# Designing a minibinder for a lasso peptide biosynthesis protein

The target is a lasso peptide biosynthesis protein from Alphaproteobacteria.

Target sequence: MSREAILAIATDVRAFLEPVWREWHLVRGGEMPSIASENTCGRSSLFLQRALIDAGFAADWVSGVPSPDHPDDPVGFFDGEIWRSHAWVQCEDLIVDITADQFGDRPVTVVSLHDDRYQQGLRDPALPEFVVARTEAVAAIWPRWIAARNCVILWHG

Starting binder: SPLTLFERALQTLERMFDRVLKREGVSKEIALQVLENILNFFFDAMIFTPEEAERLREVYEKYRELIKEKHR

In silico complex, binder last:
């Protein structure tokens, strides 16, 4: 029941973000990546967290990034060969991930909180400004999400 | 004058890469993987201009070469 609602929200959020990913990549320049979700997991997961909270769920933004002091520690997402820096959402007792296809996995993943492919990092190496940057990026596109949902009204007789 | 957000990001990237380079007991393969993961984390965190992204990639390539030389 909650899993189905969480999956539906994650699916809708991903569909909304796909054109946004293109916009983000165009600002950065260069060629578009072959997988549009590439290098978007932090911002995408923060947006997903907000959408889940807005829908009434408790949701946490979570990441794993290797520490220069503990480079061998397994953190992030295991792609089958190596551990990748990654961010995702933990919602209820589930992991919700809409960007693991950048690593060859499914576009939308909803799995147990205990899935061994995910390992939260013990330490955030980020500047405080990265938190602000992700927050501002999400805030900038949030009105488009609200507008898009208002324009997609299903009438049921 | 105070550093810009980009200048602080660049300094932080350099510090993190320098610590990876100087870390003892780390294989070349692991060190190179960590560099790439840290760079991707930065690109994940912020939308950099093309010029900023190029400067970050230049630092990354510099440290890749330094790690390769260390493990020659």
């Amino acid at each position: 029941m909650s899993r189905e609602a969480i999956l539906a929200i994650a699916t809708d959020v991903r569909a909304f973000l796909e054109p946004v990913w293109r916009e983000w990549h165009l600002v950065r320049g260069g060629e578009m990546p072959s997988i549009a979700s590439e290098n978007t997991c932090g911002r995408s997961s923060l947006f997903l967290q907000r959408a889940l909270i807005d829908a009434g769920f408790a949701a946490d933004w979570v990441s794993g990034v290797p520490s220069p002091d503990h480079p061998d520690d397994p953190v992030g997402f295991f792609d089958g060969e190596i551990w990748r820096s990654h961010a995702w959402v933990q919602c209820e007792d589930l992991i919700v991930d809409i960007t693991a296809d950048q690593f060859g996995d499914r576009p939308v993943t909803v799995v147990s909180l205990h899935d061994d492919r995910y390992q939260q990092g013990l330490r955030d190496p980020a500047l405080p400004e990265f938190v602000v940057a992700r927050t501002e990026a999400v805030a900038a596109i949030w009105p488009r999400w609200i507008a898009a949902r208002n324009c997609v009204i299903l009438w049921h007789g | 004058s105070p550093l810009t957000l980009f200048e602080r990001a660049l300094q932080t990237l350099e510090r993190m890469f320098d610590r990876v380079l100087k870390r003892e007991g780390v294989s070349k393969e692991i060190a190179l993987q960590v560099l790439e993961n840290i760079l991707n984390f930065f690109f994940d965190a912020m939308i950099f201009t093309p010029e900023e992204a190029e400067r970050l990639r230049e630092v990354y390539e510099k440290y890749r070469e330094l790690i390769k030389e260390k493990h020659r």

All structures and binding outcomes here are computed predictions, and none has been measured.

## The second helix and the loop that follows it

The first variant makes Q33H and I47L in the binder, and is predicted to improve binding. H33 rests against target I82, as the glutamine did. L47, in the loop after helix 2, keeps isoleucine's contacts with target W24, V27 and R43, and its backbone gains a hydrogen bond to target R28. Leucine's different branching may let the loop settle better, though neither mutation is tested alone. This variant becomes the parent.

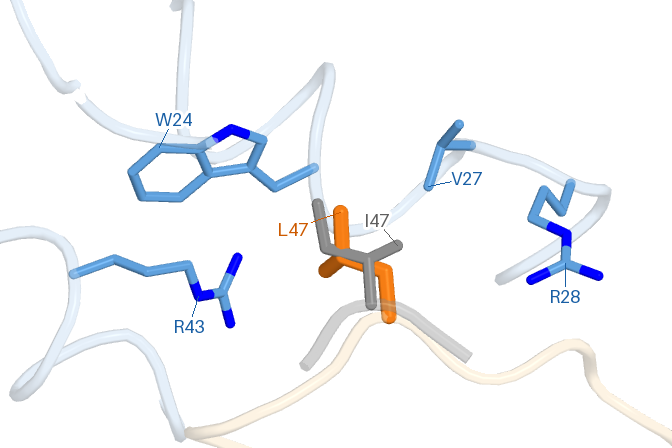
I47L beside target W24, V27, R28 and R43, with the old side chain in gray, the new one in orange and target residues in blue. Only one of the repeated predictions is pictured each time, with dashes for its possible hydrogen bonds; some don't hold up in repeat predictions, and the text doesn't count them.

L5I with N37Q is predicted to be neutral. Either side chain at binder position 5 touches target E129. In helix 2, the longer Q37 loses a hydrogen bond to the target's W83 backbone but still bonds to that of S85, which may be enough. The parent stays.

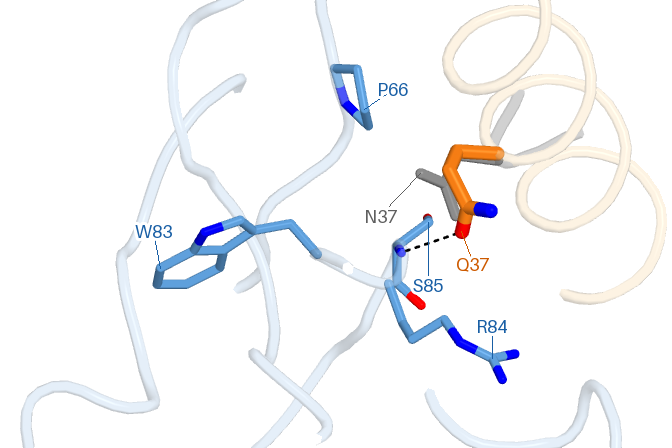
N37Q with target P66, W83, R84 and S85.

With N37L and N40L, computed binding goes down sharply. Leucine fits against target P66, R84 and S85, but the hydrogen bonds at position 37 disappear. Binder position 40 only grazes the target either way, so the likelier cost is leaving the target's strand without a polar partner.

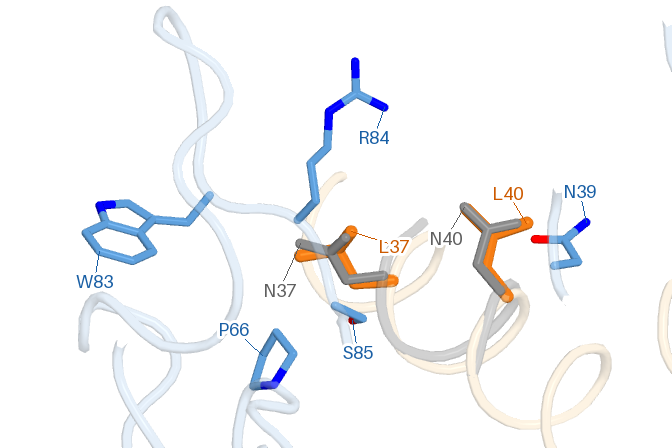
N37L and N40L near target N39, P66, W83, R84 and S85.

Combining A9V, N37Q, F43L and F48Y is expected to help. In helix 1, the larger V9 adds target L127 to alanine's contact with F130. Q37 stays hydrogen-bonded to target S85, while L43 and Y48 hardly reach the target. Since N37Q appeared in a neutral variant, valine's extra hydrophobic contact is a plausible, unproven source of the gain. All four mutations carry into the new parent.

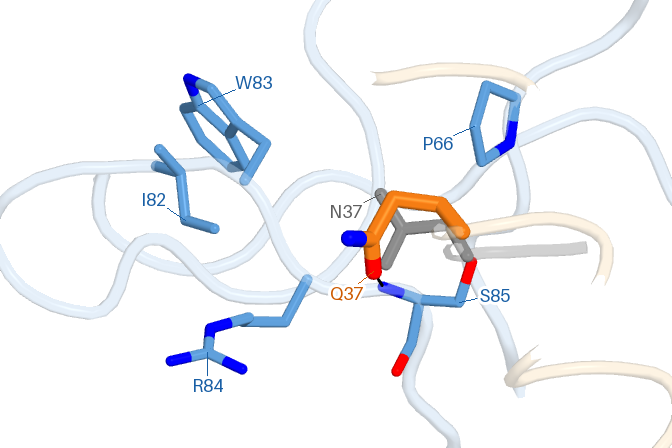
N37Q among target P66, I82, W83, R84 and S85.

Predicted affinity holds steady with D18E, I30K, H33N and T49P. K30 withdraws from target P71, and N33 trades the hydrogen bond that this parent's histidine makes to target W83 for contact with I82. Binder position 18 stays off the interface, and P49 still meets target R28. These edge positions seem tolerant, and the parent is unchanged.

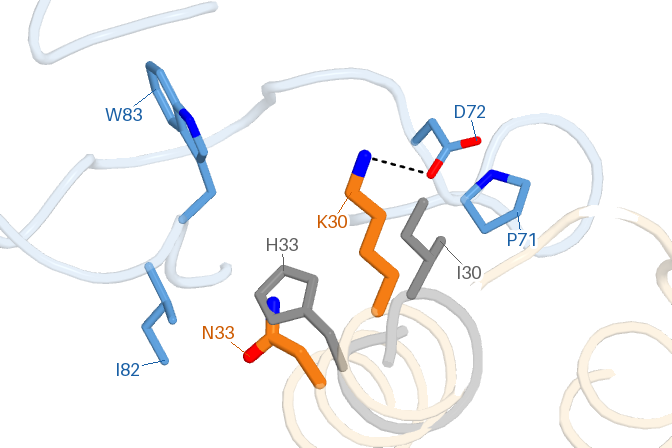
I30K and H33N near target P71, D72, I82 and W83.

## The target's loops around C41 and P68

M16F plus D44H is predicted to impair binding. F16 touches target P68 just as methionine did. The parent's D44, however, hydrogen-bonds to the backbone of target T40, C41 and G42, and histidine loses those bonds. A small carboxylate is well suited to a cluster of backbone NH groups, which probably explains the drop.

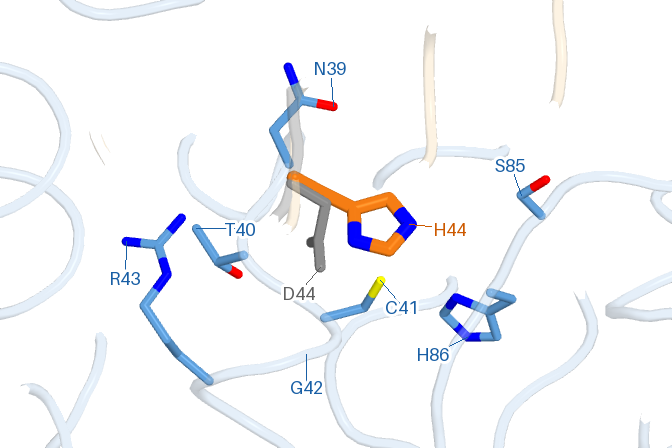
D44H at the target's N39 to R43 segment, with S85 and H86.

R23K and H33N together leave computed binding about level, and neither is kept. Lysine preserves arginine's hydrogen bond to the target's D69 backbone and its contact with P71. N33 loses its hold on target W83, apparently at little cost.

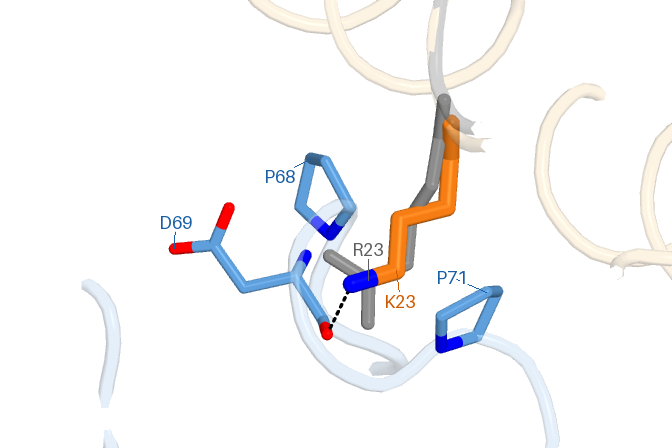
R23K beside target P68, D69 and P71.

The set V9A, V20I, D44L and A45M is predicted to be strongly deleterious. L44 cannot replace aspartate's hydrogen bonds, and A9 pulls away from target L127 and F130. I20 still meets target P68, while the bulkier M45 reaches target G42 and W61. Losing the polar anchor is the leading suspect, although crowding at position 45 could contribute.

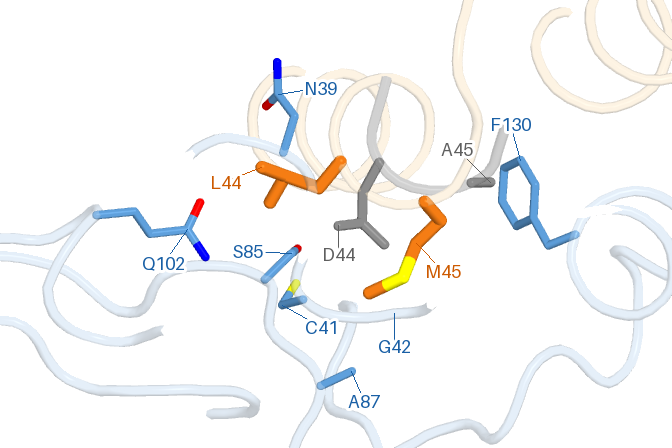
D44L and A45M among target N39, C41, G42, S85, A87, Q102 and F130.

## The hydrophobic surface from P68 to F130

Predicted affinity falls with L5M, I30M, I38L and F42N. M30 and L38 keep their predecessors' contacts, and M5 extends to target V132 and A133. The small, polar N42 retains target F130 but loses A126, and helix 1 contacts with target A126, L127 and P68 fade. The phenylalanine may support both helices on this nonpolar surface.

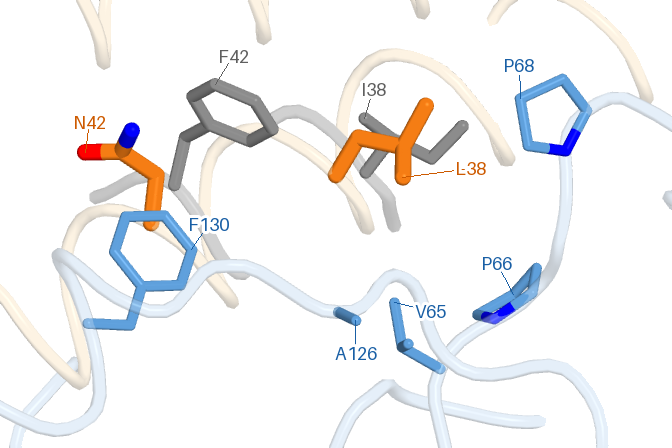
I38L and F42N near target V65, P66, P68, A126 and F130.

M16Q with F42L is also expected to hurt. Q16 leaves target P68 for L127, and L42 misses target A126. Leucine may be too small here despite being hydrophobic, though the polar glutamine could share the blame.

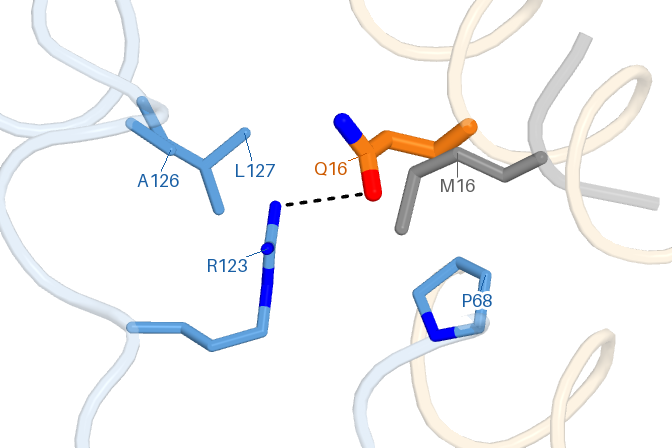
M16Q with target P68, R123, A126 and L127.

V20M and T49Q are predicted to make little difference. M20 adds target P71 to its P68 contact, and Q49 stays against target R28. Small gains and losses elsewhere may cancel, and the parent stands.

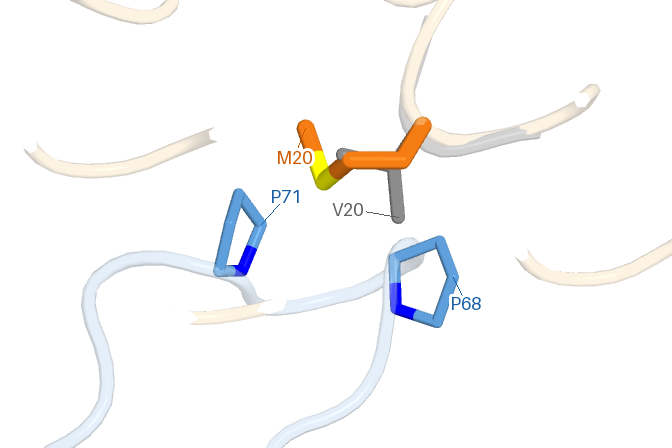
V20M next to target P68 and P71.

For M16N, I30L, F41L and F42L, predicted affinity falls steeply. N16 and L30 keep the same target neighbors. The parent's F41 spans target V65, P125, A126 and F130, but leucine reaches only V65 and P125, and L42 again misses A126. Shrinking both aromatic rings probably leaves the center of the interface underfilled.

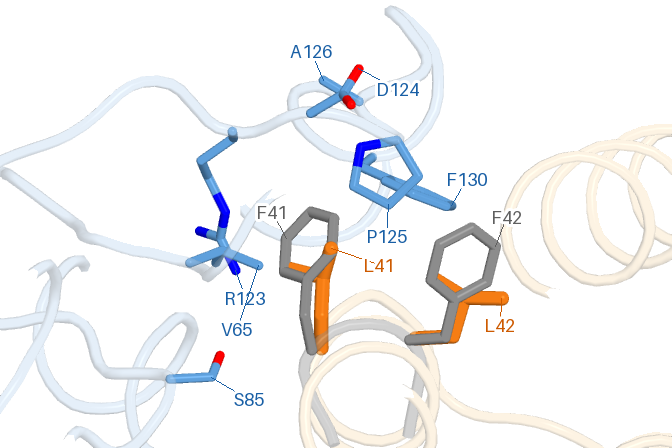
F41L and F42L facing target V65, S85, R123, D124, P125, A126 and F130.

The pair I30K and E54K is predicted to be neutral and is not adopted. K30 touches target P71 but forms no salt bridge with nearby D72. Binder position 54, in helix 3, makes no lasting target contact with either charge.

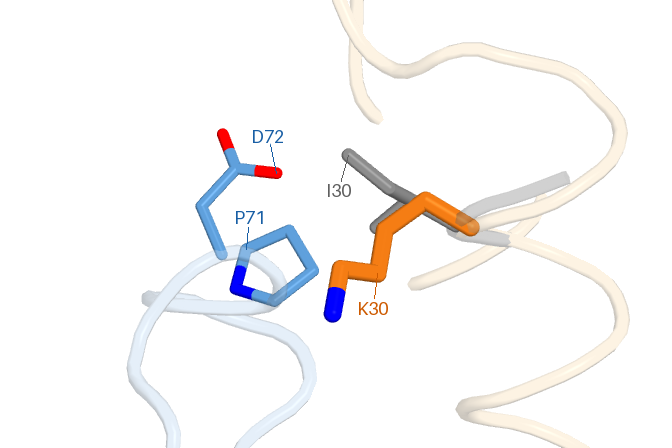
I30K beside target P71 and D72.

Computed binding hardly moves with I30H and I38W. H30 hydrogen-bonds to target D72. W38 keeps target P68, adds V65 and L127, and hydrogen-bonds to the P66 backbone. Meanwhile, binder V9 loses target L127 and binder R8 loses its salt bridge to target E129. Tryptophan may gain its space at helix 1's expense, and the parent is retained.

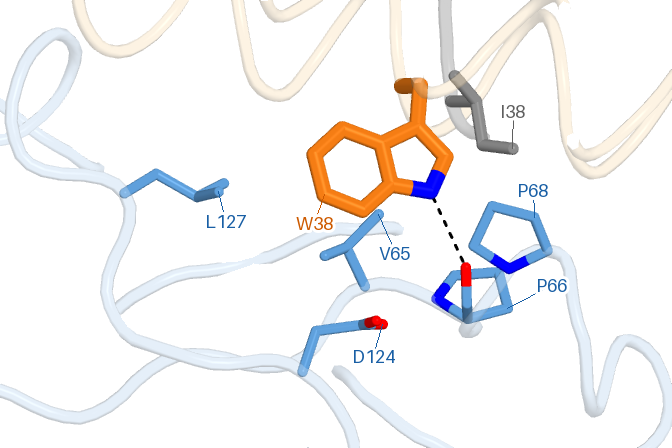
I38W among target V65, P66, P68, D124 and L127.

## The end of helix 2 and the target's W24 and R43

M16V with D44L is expected to hurt badly. V16 still reaches target P68, whereas L44 lies against target N39 and C41 with none of aspartate's hydrogen bonds. This fits the idea that the loop needs a polar partner.

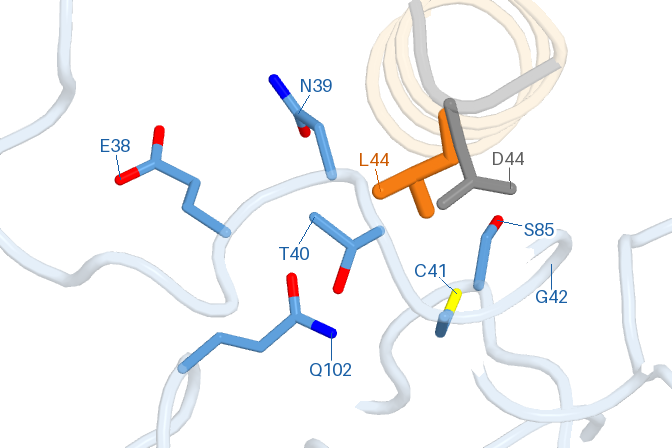
D44L beside target E38 to G42, S85 and Q102.

V26E, Q37G, A45G and L47F are together predicted to impair binding severely. The binder shifts on the target: E26 loses target P71, G37 loses its bonds to target S85, and F47 leaves target W24 and R43 for A137. G45 only skims the surface. The glycines may also destabilize helix 2, but so much moves that no single cause stands out.

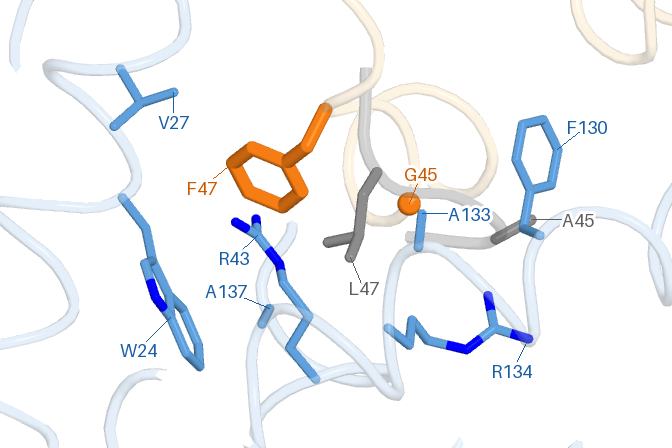
L47F and A45G, with the old binder laid onto the new pose, near target W24, V27, R43, F130, A133, R134 and A137.

R23F and L47Y leave predicted affinity essentially unchanged. F23 stays against target D69 and P71 but forfeits a hydrogen bond, while Y47 gains hydrogen bonds to target W24 and R43. The effects may offset each other, and the parent remains.

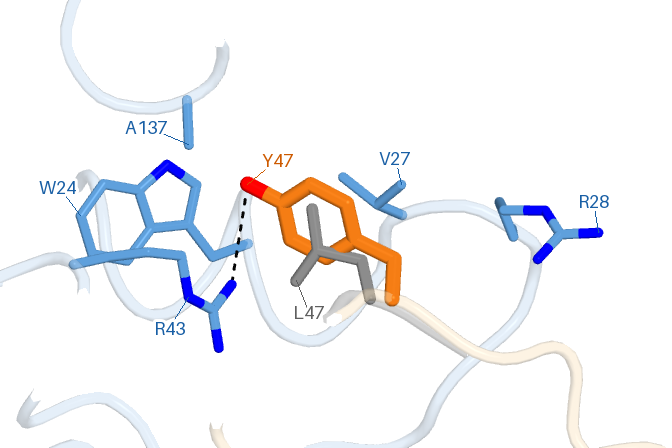
L47Y with target W24, V27, R28, R43 and A137.

Computed binding goes down with D44T and L47D. T44 hydrogen-bonds to target N39 but abandons the T40 to G42 backbone, suggesting that polarity alone is insufficient. D47 forms a salt bridge with target R43 at the price of its W24 contact.

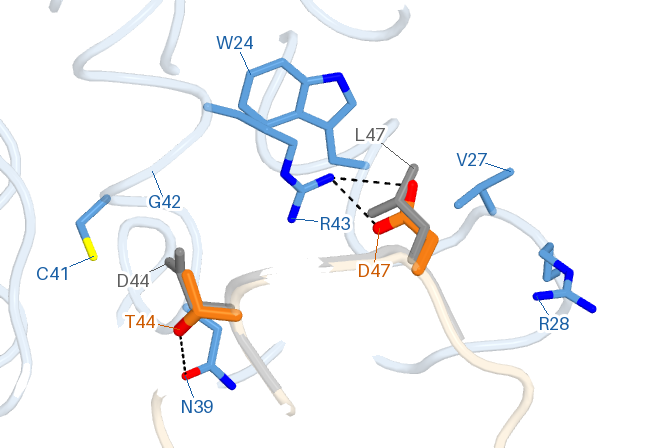
D44T and L47D near target W24, V27, R28, N39, C41, G42 and R43.

The combination R23M, I38V, L47Y and Y48L is predicted to be highly deleterious. M23 loses the hydrogen bond to target D69, and the shorter V38 loses target P68. This time Y47 touches target W24 and V27 without hydrogen bonding, while L48 makes a backbone bond to target R28. Several losses may add up, but the contacts do not clearly explain so large a drop.

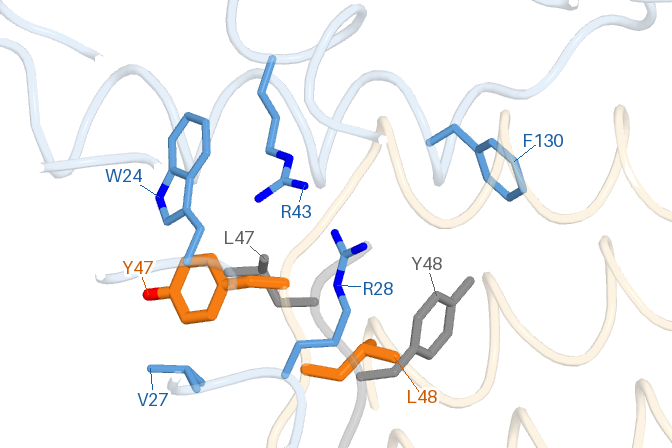
L47Y and Y48L beside target W24, V27, R28, R43 and F130.

## What this target wants from a binder

The best design is the fourth variant, which carries A9V, Q33H, N37Q, F43L, I47L and F48Y. It has a confidently modelled interface and is predicted to bind better than the start.

Final binder: SPLTLFERVLQTLERMFDRVLKREGVSKEIALHVLEQILNFFLDAMLYTPEEAERLREVYEKYRELIKEKHR

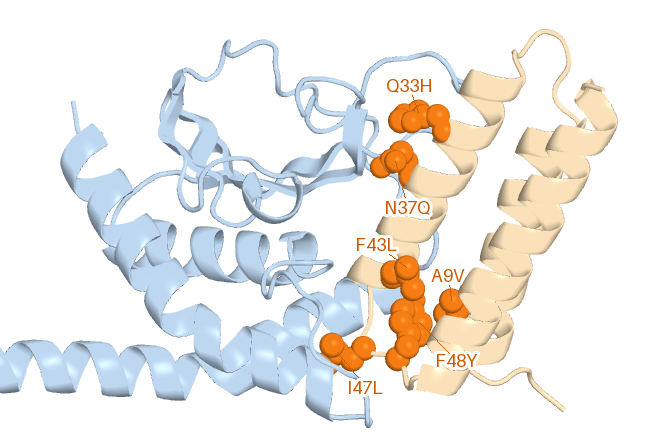
The final complex, with the target in pale blue, the binder in pale orange and side chains that differ from the start as orange spheres.

Because the mutations came in groups, these lessons are inferences. The predictions favor a hydrophobic center held by polar anchors. Binder F41 and F42 cover the surface around target A126 and F130, with V9 reaching L127 beside them and M16 and I38 against target P68. Aspartate at binder position 44 engages the target's T40 to G42 backbone, and asparagine or glutamine at 37 bonds to target S85. Leucine at 47 suits target W24 and R43, with tyrosine a possible alternative. Binder positions 20, 23, 30, 33 and 49 appear more forgiving.

The predictions argue against replacing D44, removing the amide at 37, or shrinking the two phenylalanines. Extra contacts at the edges are not expected to make up for those losses.